# Substitutions in a minibinder against an Alteromonadales porin

The target was a porin family protein from Alteromonadales, and the sequence used may represent a single domain of it. The site was a largely hydrophobic patch spanning several β-strands and neighbouring loops.

Target sequence: MKKFSMSLVAALSLCLPLTANANVQLGLGIDKGLGISAQIDNVQLFAGNDGVSLDYKFEQGTFKQNAPFSWYIAAGAYAGEHDYGLRVPFGIKLHFAKGWHLYGQLAPQLEMHDDDHRNDDDELQFGLSTAIGVRYSF

Starting minibinder, 69 residues: DLYDFFRELLENEDYEYGKYVVLFFFVVFEHKFGPKNPEVREKFREFFRRFLDGEGEEALRDFFDFLLR

Here is the predicted structure of the unmutated complex.
Amino acid sequence: MKKFSMSLVAALSLCLPLTANANVQLGLGIDKGLGISAQIDNVQLFAGNDGVSLDYKFEQGTFKQNAPFSWYIAAGAYAGEHDYGLRVPFGIKLHFAKGWHLYGQLAPQLEMHDDDHRNDDDELQFGLSTAIGVRYSF
Amino acid sequence: DLYDFFRELLENEDYEYGKYVVLFFFVVFEHKFGPKNPEVREKFREFFRRFLDGEGEEALRDFFDFLLR
């Protein structure tokens, strides 16, 4: 009971009081496992069965041709089952229906691998993570 | 329909970056689903090869037909 169930409940609880004054997007995705993806203004959250993440979008925009897609760049941190670290997600949102969007992101990341069975062979490594999912905007 | 949405991104020349958006999402798909199944990984490789050869519409259709099997 002190694993994903607690994290999932906490994430949902945090979303409820914020909806009164913020742009909230909630959905499902595959990032650190299968889980819940949320955006609240410029903060991107994910909580799944392989981990959690928190990112802040510091750049975002649209394309001039009124295309149904937009981009963002964020920076954040994640904690997974086997590693934790920092990442810089680059993402694209596809607005395929009213209130719905599909998102995909590629995130270069600095990984600290949790090798409990070894001495200090747990140096920082470079990696690439991806995420994909669907969200609804309230 | 998601296939129709991606096909529109490829075909509509008014979307200057549409084909790159499709490519971006397929790279994400391949990274998430490719390592788990060799047949799926091969289908992604075939898609990317045909996309680079200019056969993007056919590659997209064949990939979605594979998914619906």
């Amino acid at each position: 009971m002190k694993k994903f169930s607690m994290s999932l409940v906490a994430a949902l609880s945090l979303c409820l009081p914020l909806t009164a004054n913020a742009n909230v997007q909630l959905g499902l995705g595959i990032d650190k496992g299968l889980g819940i993806s949320a955006q609240i203004d410029n903060v991107q959250l994910f909580a799944g069965n392989d981990g959690v993440s928190l990112d802040y979008k510091f750049e975002q925009g649209t394309f001039k041709q009124n295309a149904p897609f937009s981009w963002y760049i964020a920076a954040g941190a994640y904690a997974g089952e086997h590693d934790y670290g920092l990442r810089v997600p680059f993402g694209i949102k596809l607005h395929f229906a009213k209130g719905w969007h599909l998102y995909g992101q590629l995130a270069p990341q600095l990984e600290m691998h949790d090798d409990d069975h070894r001495n200090d062979d747990d140096e920082l490594q470079f990696g690439l993570s991806t995420a994909i999912g669907v969200r609804y905007s309230f | 329909d998601l296939y129709d949405f991606f096909r529109e991104l490829l075909e509509n020349e008014d979307y200057e970056y549409g084909k790159y958006v499709v490519l971006f999402f397929f790279v994400v798909f391949e990274h998430k689903f490719g390592p788990k199944n060799p047949e799926v990984r091969e289908k992604f490789r075939e898609f990317f090869r045909r996309f680079l050869d200019g056969e993007g519409e056919e590659a997209l259709r064949d990939f979605f037909d594979f998914l619906l099997r």

Every structure here was predicted and every outcome derived from those predictions, with nothing measured experimentally.

At the start, binder helix 2 lay across the strands, from target Ile92 and Leu106 to Thr130 and Ile30. Helix 1 and the following loop covered target Phe63, Pro68, Phe69, Leu94 and Phe96. Each candidate was made from, and compared with, the best design so far, called the parent.

## F29S/H31N

F29S/H31N ranked far worse than the starting design and was dropped. In helix 2, Phe29 had rested against target Ile132, while His31 hydrogen-bonded to target Thr130. The candidate could not be placed reliably, perhaps because the smaller polar side chains covered less of this surface.

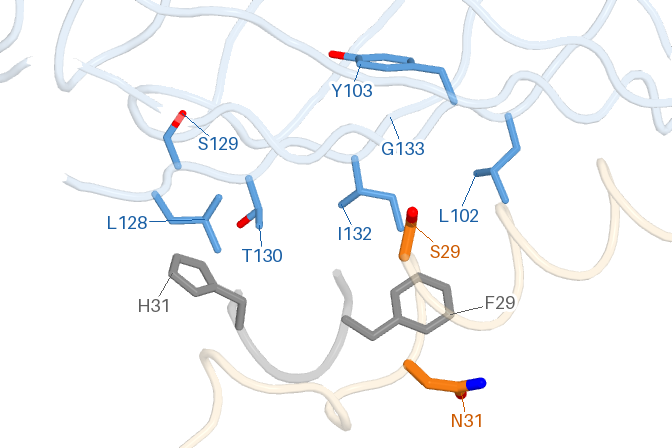
F29S/H31N overlaid on the parent's pose, with old side chains in gray, new ones in orange and target residues, including Thr130 and Ile132, in blue. In every panel, a dashed line is a polar contact in that particular model; the text counts only contacts that most of the models share.

## F33Y/E55D

Predicted binding was weaker with F33Y/E55D, so the parent stayed. Binder Phe33 had touched target Ile30, whereas Glu55 in helix 4 had no stable contact. No dependable pose emerged. A hydroxyl beside an aliphatic side chain may have been unfavorable, though the substitutions were not tested separately.

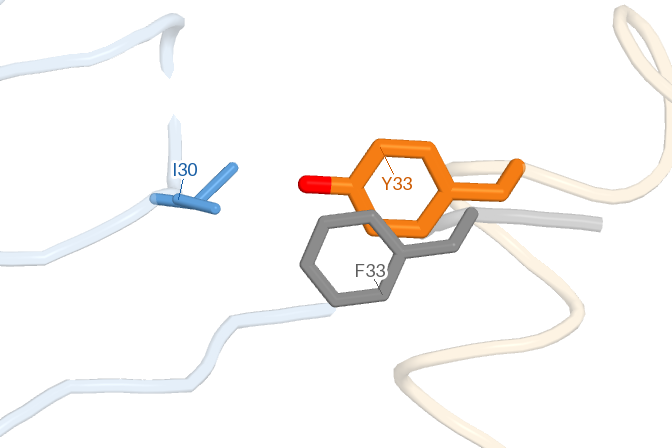
F33Y beside target Ile30.

## D1S/K32Q

D1S/K32Q came out ahead in the prediction and became the parent. Binder residue 1 stayed off the interface. In helix 2, Gln32 kept the lysine's contact with target Ile30 and its hydrogen bond to the target Thr130 backbone, but traded a bond to the target Asp31 backbone for one to the Thr130 side chain. A neutral amide, able to donate and accept hydrogen bonds, may suit this partly polar edge.

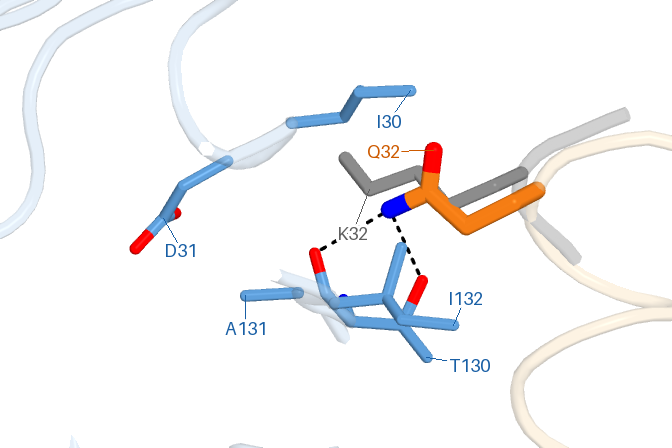
K32Q with target Ile30, Asp31 and Thr130.

## V21I/V28Q

With V21I/V28Q the modelled interface deteriorated sharply, and both substitutions were discarded. In helix 2, Val21 had sat against target Phe69 and Ile92, and Val28 against target Leu106. The candidate's placement was uncertain; extra bulk at 21 or a buried amide at 28 could have been responsible.

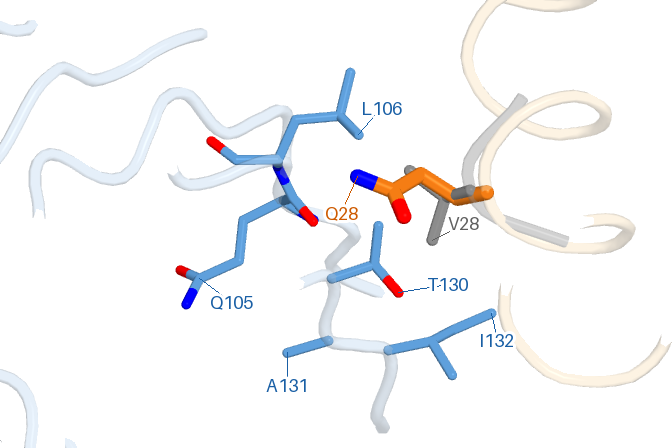
V28Q overlaid on the parent's pose, near target Leu106, Thr130 and Ile132.

## V21E/F24I

V21E/F24I fell far behind in the prediction and was not kept. Binder Phe24 had lain across target Gly91, Ile92 and Gly104 to Leu106, where the glycines probably leave room for a flat ring. Branched isoleucine may fill that space poorly, and Glu21 brought charge to a hydrophobic contact. No convincing complex formed in the model.

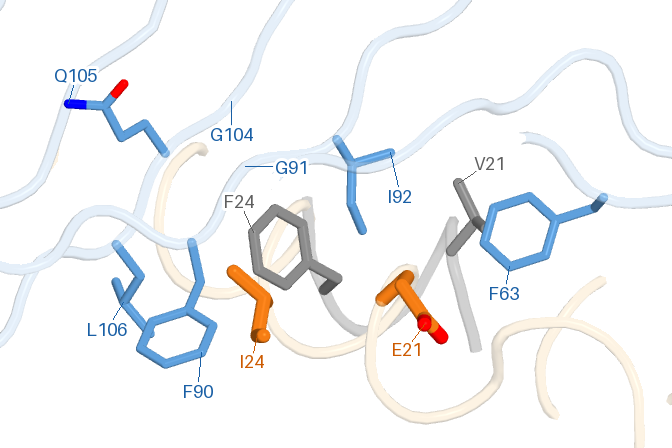
V21E/F24I with target Phe63, Ile92, Gly104 and Leu106.

## E16Q/F24V

E16Q/F24V was predicted to bind far worse, leaving the parent in place. Binder loop residue Glu16 had only grazed the target, so losing the broad contact of binder Phe24 seemed the likelier cause. Without a reliable pose, that remained an inference.

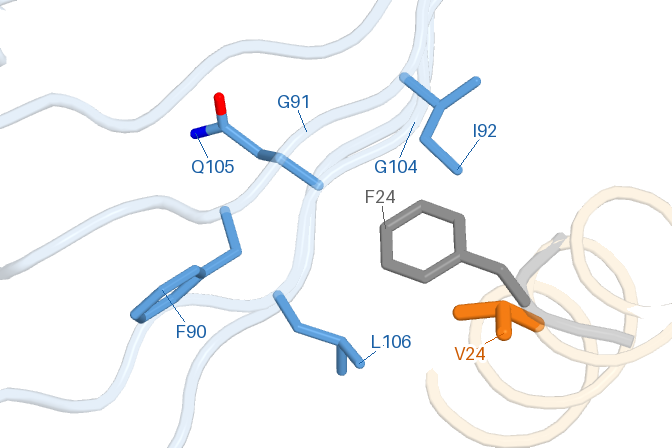
F24V overlaid on the parent's pose, over target Gly91, Ile92 and Gly104.

## F5P/F29S

F5P/F29S ranked worse and was set aside. In helix 1, Phe5 had touched target Pro68, Leu94, His95 and Phe96; proline, which can also disturb a helix, reached only Leu94 and Phe96. Binder Ser29 lost the contact with target Ile132, and binder Val27 parted from target Leu106. Both helices thus covered less hydrophobic surface, a plausible reason for the decline.

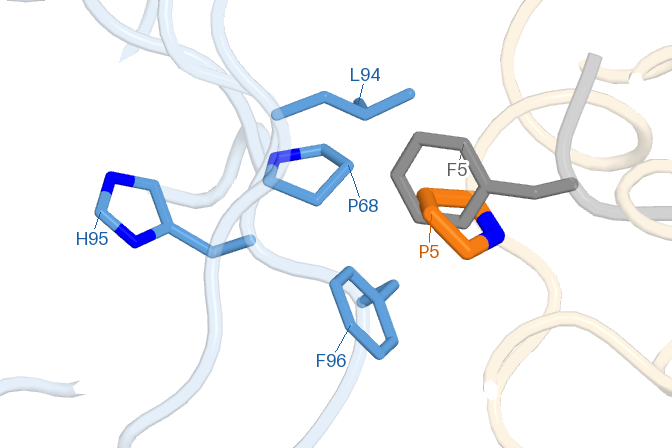
F5P with target Pro68, Leu94, His95 and Phe96.

## F5S/F29D

Predicted binding was much weaker for F5S/F29D, which was rejected. The same two binder rings gave way to small polar groups, and no trustworthy pose remained. Burying an aspartate against target Ile132 would probably be costly.

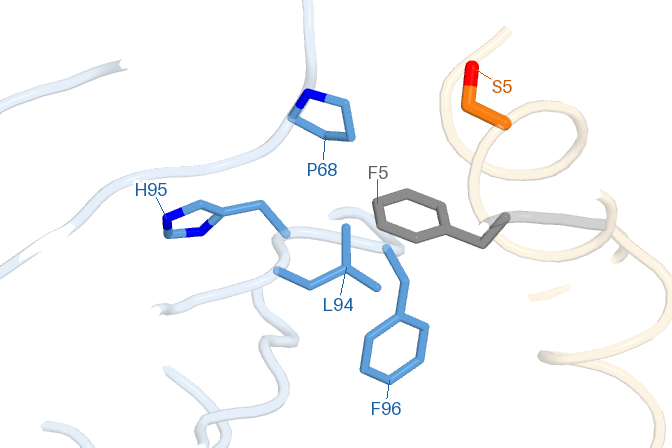
F5S near target Pro68, Leu94 and Phe96.

## F29L/R69Q

The modelled interface improved with F29L/R69Q, and this candidate became the parent. Binder Leu29 preserved the contact with target Ile132, which binder Phe25 now reached as well. An aliphatic side chain therefore appeared sufficient at 29. The binder's last residue made no lasting contact as arginine or glutamine, but its share in the gain was unknown.

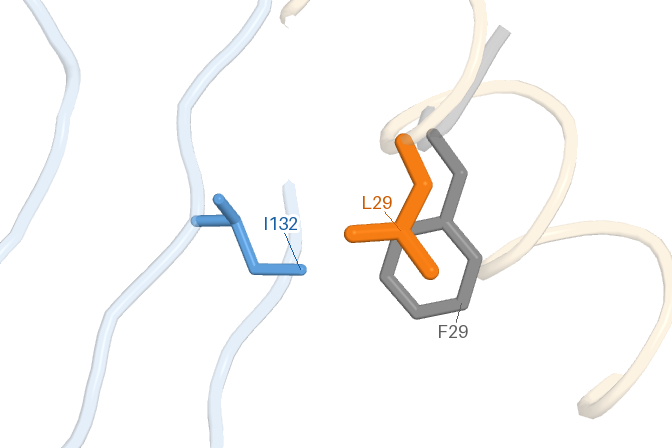
F29L beside target Ile132.

## F5D/F24D/F25Y

F5D/F24D/F25Y ranked far worse and went no further. All three binder phenylalanines had covered hydrophobic surface, with Phe25 nestled among target Ile92, Leu94, Leu102 and Ile132. Two carboxylates and a hydroxyl would likely be hard to strip of water there, and the prediction found no clear binding mode.

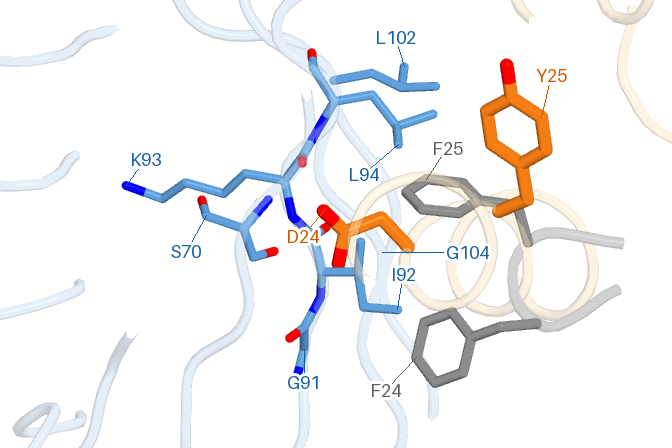
F24D/F25Y overlaid on the parent's pose, with target Ile92, Leu94, Leu102 and Gly104.

## Y17L/V28F

Y17L/V28F came out far behind in the prediction, so the parent was retained. Binder loop residue Tyr17 had leaned on target Phe63, and binder Val28 on target Leu106. The new pose was unreliable. Leucine removed an aromatic pairing, while phenylalanine may have been too large for the valine's space.

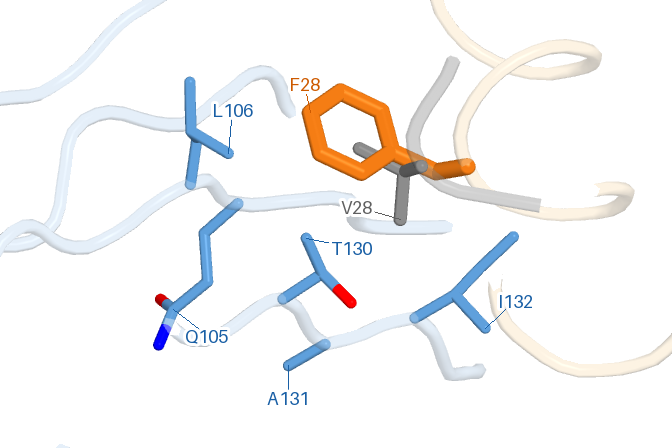
V28F with target Leu106, Thr130 and Ile132.

## V21L/F25N

The modelled interface deteriorated greatly with V21L/F25N, which was dropped. No secure placement was found. Asparagine probably could not replace the broad hydrophobic contact of binder Phe25, although leucine at 21 might also have fitted poorly against target Phe69 and Ile92.

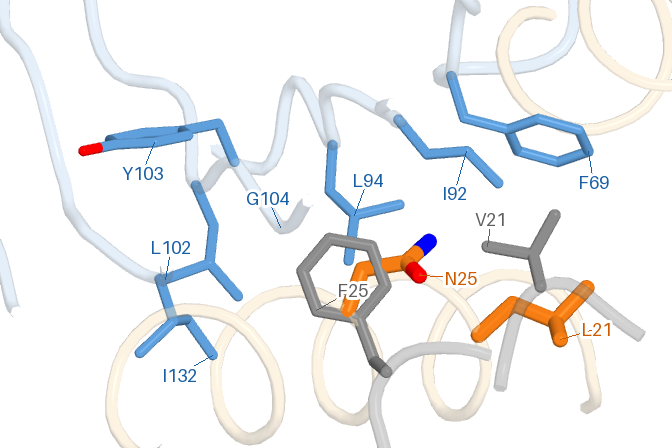
V21L/F25N overlaid on the parent's pose, near target Phe69, Ile92, Leu94 and Leu102.

## F5W/G18I

F5W/G18I was predicted to bind much worse and was not adopted. Binder Trp5 touched target Pro68 and Phe69, abandoning the stretch from Leu94 to Phe96. Ile18 in helix 2, like the glycine before it, only brushed target Phe69. Binder Tyr15 lost its hold on target Ala67, Pro68 and Phe69, suggesting that the added bulk had rearranged this end of the interface.

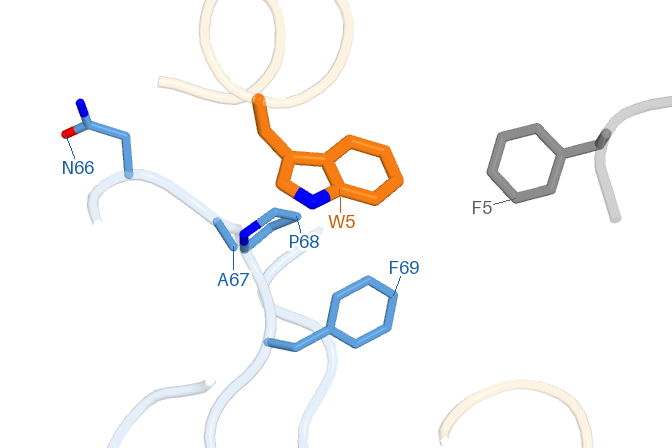
F5W near target Ala67, Pro68 and Phe69, with the parent overlaid on the new pose.

## F5R/E11R/F24Y

Predicted binding was stronger with F5R/E11R/F24Y, and all three were carried forward. Binder Arg5 still lay against target Pro68, Leu94 and Phe96 and added a hydrogen bond to the target His95 backbone. Its long aliphatic stem apparently stood in for the ring. Binder Tyr24 stayed on target Ile92, Gly104 and Leu106 while hydrogen-bonding to the backbone of target Phe90, Gly104 and Leu106. Binder residue 11 had no steady contact before or after. No single substitution could be credited.

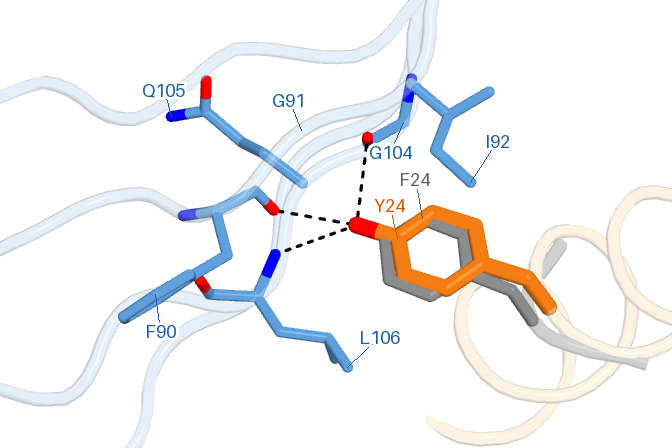
F24Y with target Phe90, Ile92, Gly104 and Leu106.

## Y24F/H31L

Y24F/H31L ranked about level with the parent, which was kept. Binder residue 24 lost its backbone hydrogen bonds and residue 31 its bond to target Thr130, yet both stayed in contact with the surface. Binder Gln32 gained a bond to the target Ile30 backbone and packing against Thr130, possibly offsetting the losses.

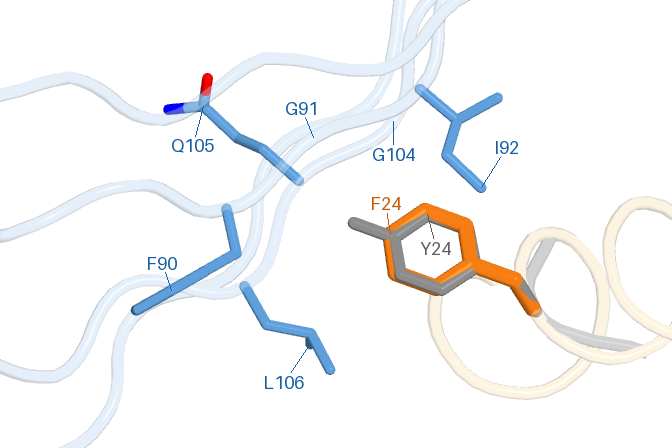
Y24F over target Ile92, Gly104, Gln105 and Leu106.

## D14N/Y24F/F51V

D14N/Y24F/F51V ranked better and took over as parent. Binder Phe24 gave up the tyrosine's hydrogen bonds but added contacts with target Gly91 and Gln105, suggesting that the ring mattered more than the hydroxyl. Binder Val28 reached target Thr130, and binder Gln32 bonded to the target Ile30 backbone. Before and after, binder loop residue 14 only skimmed target Gln65, and residue 51 in helix 3 lay off the interface. The contacts did not settle which substitution helped.

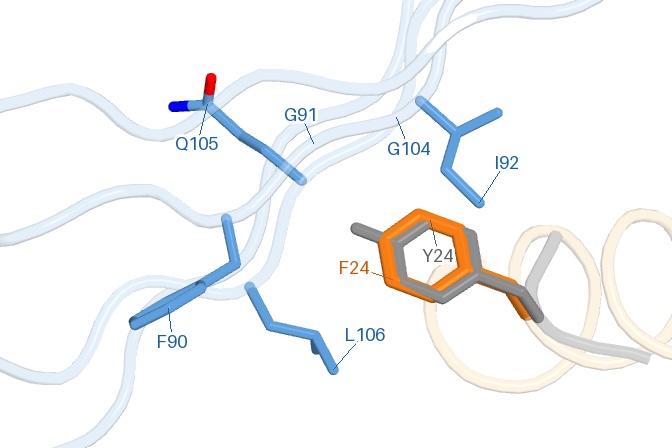
Y24F with target Gly91, Ile92, Gly104 and Gln105.

## L29F/Q32K

L29F/Q32K made predicted binding far weaker and was discarded. Binder Leu29 had touched target Ile132, and binder Gln32 had hydrogen-bonded to target Ile30 and Thr130. Restoring the starting residues left no credible pose. This supported the leucine and glutamine as a pair, though contacts alone did not explain so large a fall.

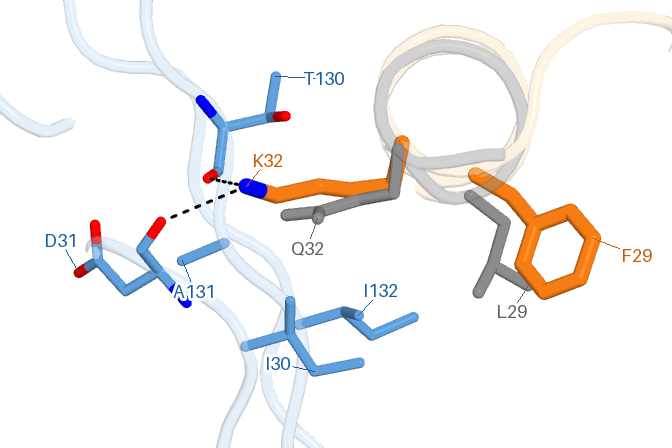
L29F/Q32K near target Ile30, Thr130 and Ile132.

## H31L/V40L

H31L/V40L was predicted to bind better and became the parent. Binder Leu31 rested on target Thr130 without the histidine's hydrogen bond, and binder Gln32 exchanged its bond to that threonine's backbone for packing. Binder Phe24 and Val28 lost touch with target Gly91 and Thr130, respectively. Residue 40 in helix 3 stayed clear of the target. The contacts offered no clear reason for the gain, and H31L had earlier been part of a level result, so V40L may have contributed through the binder's fold.

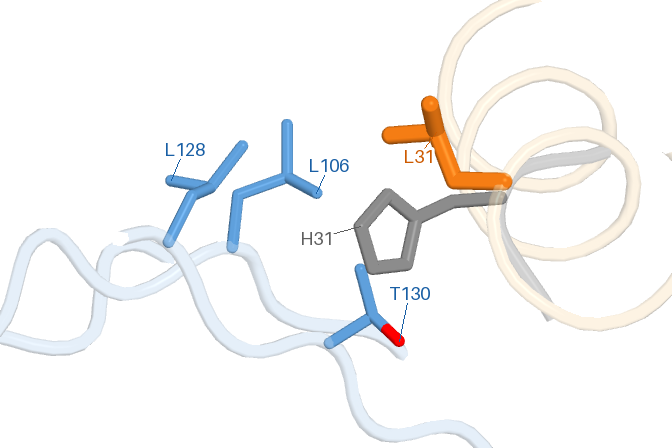
H31L with target Leu106, Leu128 and Thr130.

## L2Y/R5V

L2Y/R5V ended far behind in the prediction and was not kept. Binder Tyr2 touched target Phe96 and Leu102, as the leucine had. Binder Val5 retained target Leu94 and Phe96 but lost Pro68 and the hydrogen bond to the His95 backbone. Valine may have been too short, although a cost from the tyrosine could not be excluded.

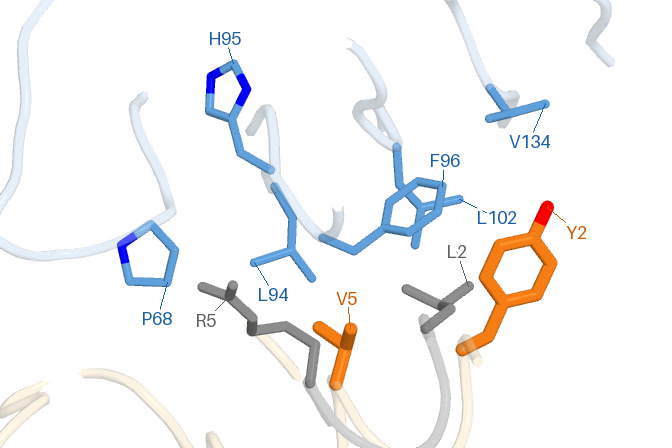
L2Y/R5V with target Pro68, His95, Phe96 and Leu102.

## The final design

The best design was the H31L/V40L candidate, which carried D1S/F5R/E11R/D14N/F29L/H31L/K32Q/V40L/F51V/R69Q in total. It ranked far better than the start, and its interface was predicted with confidence.

Final sequence: SLYDRFRELLRNENYEYGKYVVLFFFVVLELQFGPKNPELREKFREFFRRVLDGEGEEALRDFFDFLLQ

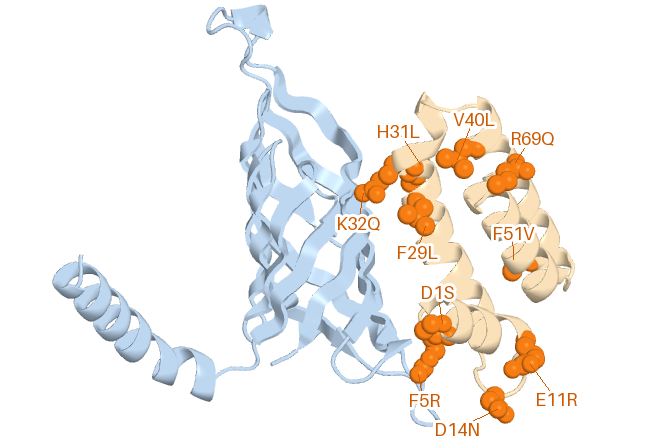
The final complex, with the target in pale blue, the binder in pale orange and side chains that differ from the start as orange spheres.

## What the predictions favored

The predictions favored a hydrophobic helix face laid across the target's strands. Binder Phe24 and Phe25 formed its centre, over target Ile92 and Gly104, and tyrosine was also accepted at 24. Compact valines at 21 and 28 flanked the rings. Further along, binder Leu29 covered target Ile132, leucine or histidine at 31 met target Thr130, and binder Gln32 supplied hydrogen bonds beside the contact between binder Phe33 and target Ile30.

At the other end, binder position 5 did well with a side chain spanning target Pro68 to Phe96, either phenylalanine or arginine, the latter also bonding to the backbone. Binder Leu2, Phe6 and Leu9 extended the hydrophobic cover, while Tyr15 and Tyr17 held the target's loop.

The changes to avoid, judging from the predictions, were loss of the ring at 24 or 25, polar or acidic residues at 21, 25, 28 or 29, extra bulk at 18, 21 or 28, and short side chains or tryptophan at 5. Every candidate combined substitutions, so these preferences for individual positions remained inferences.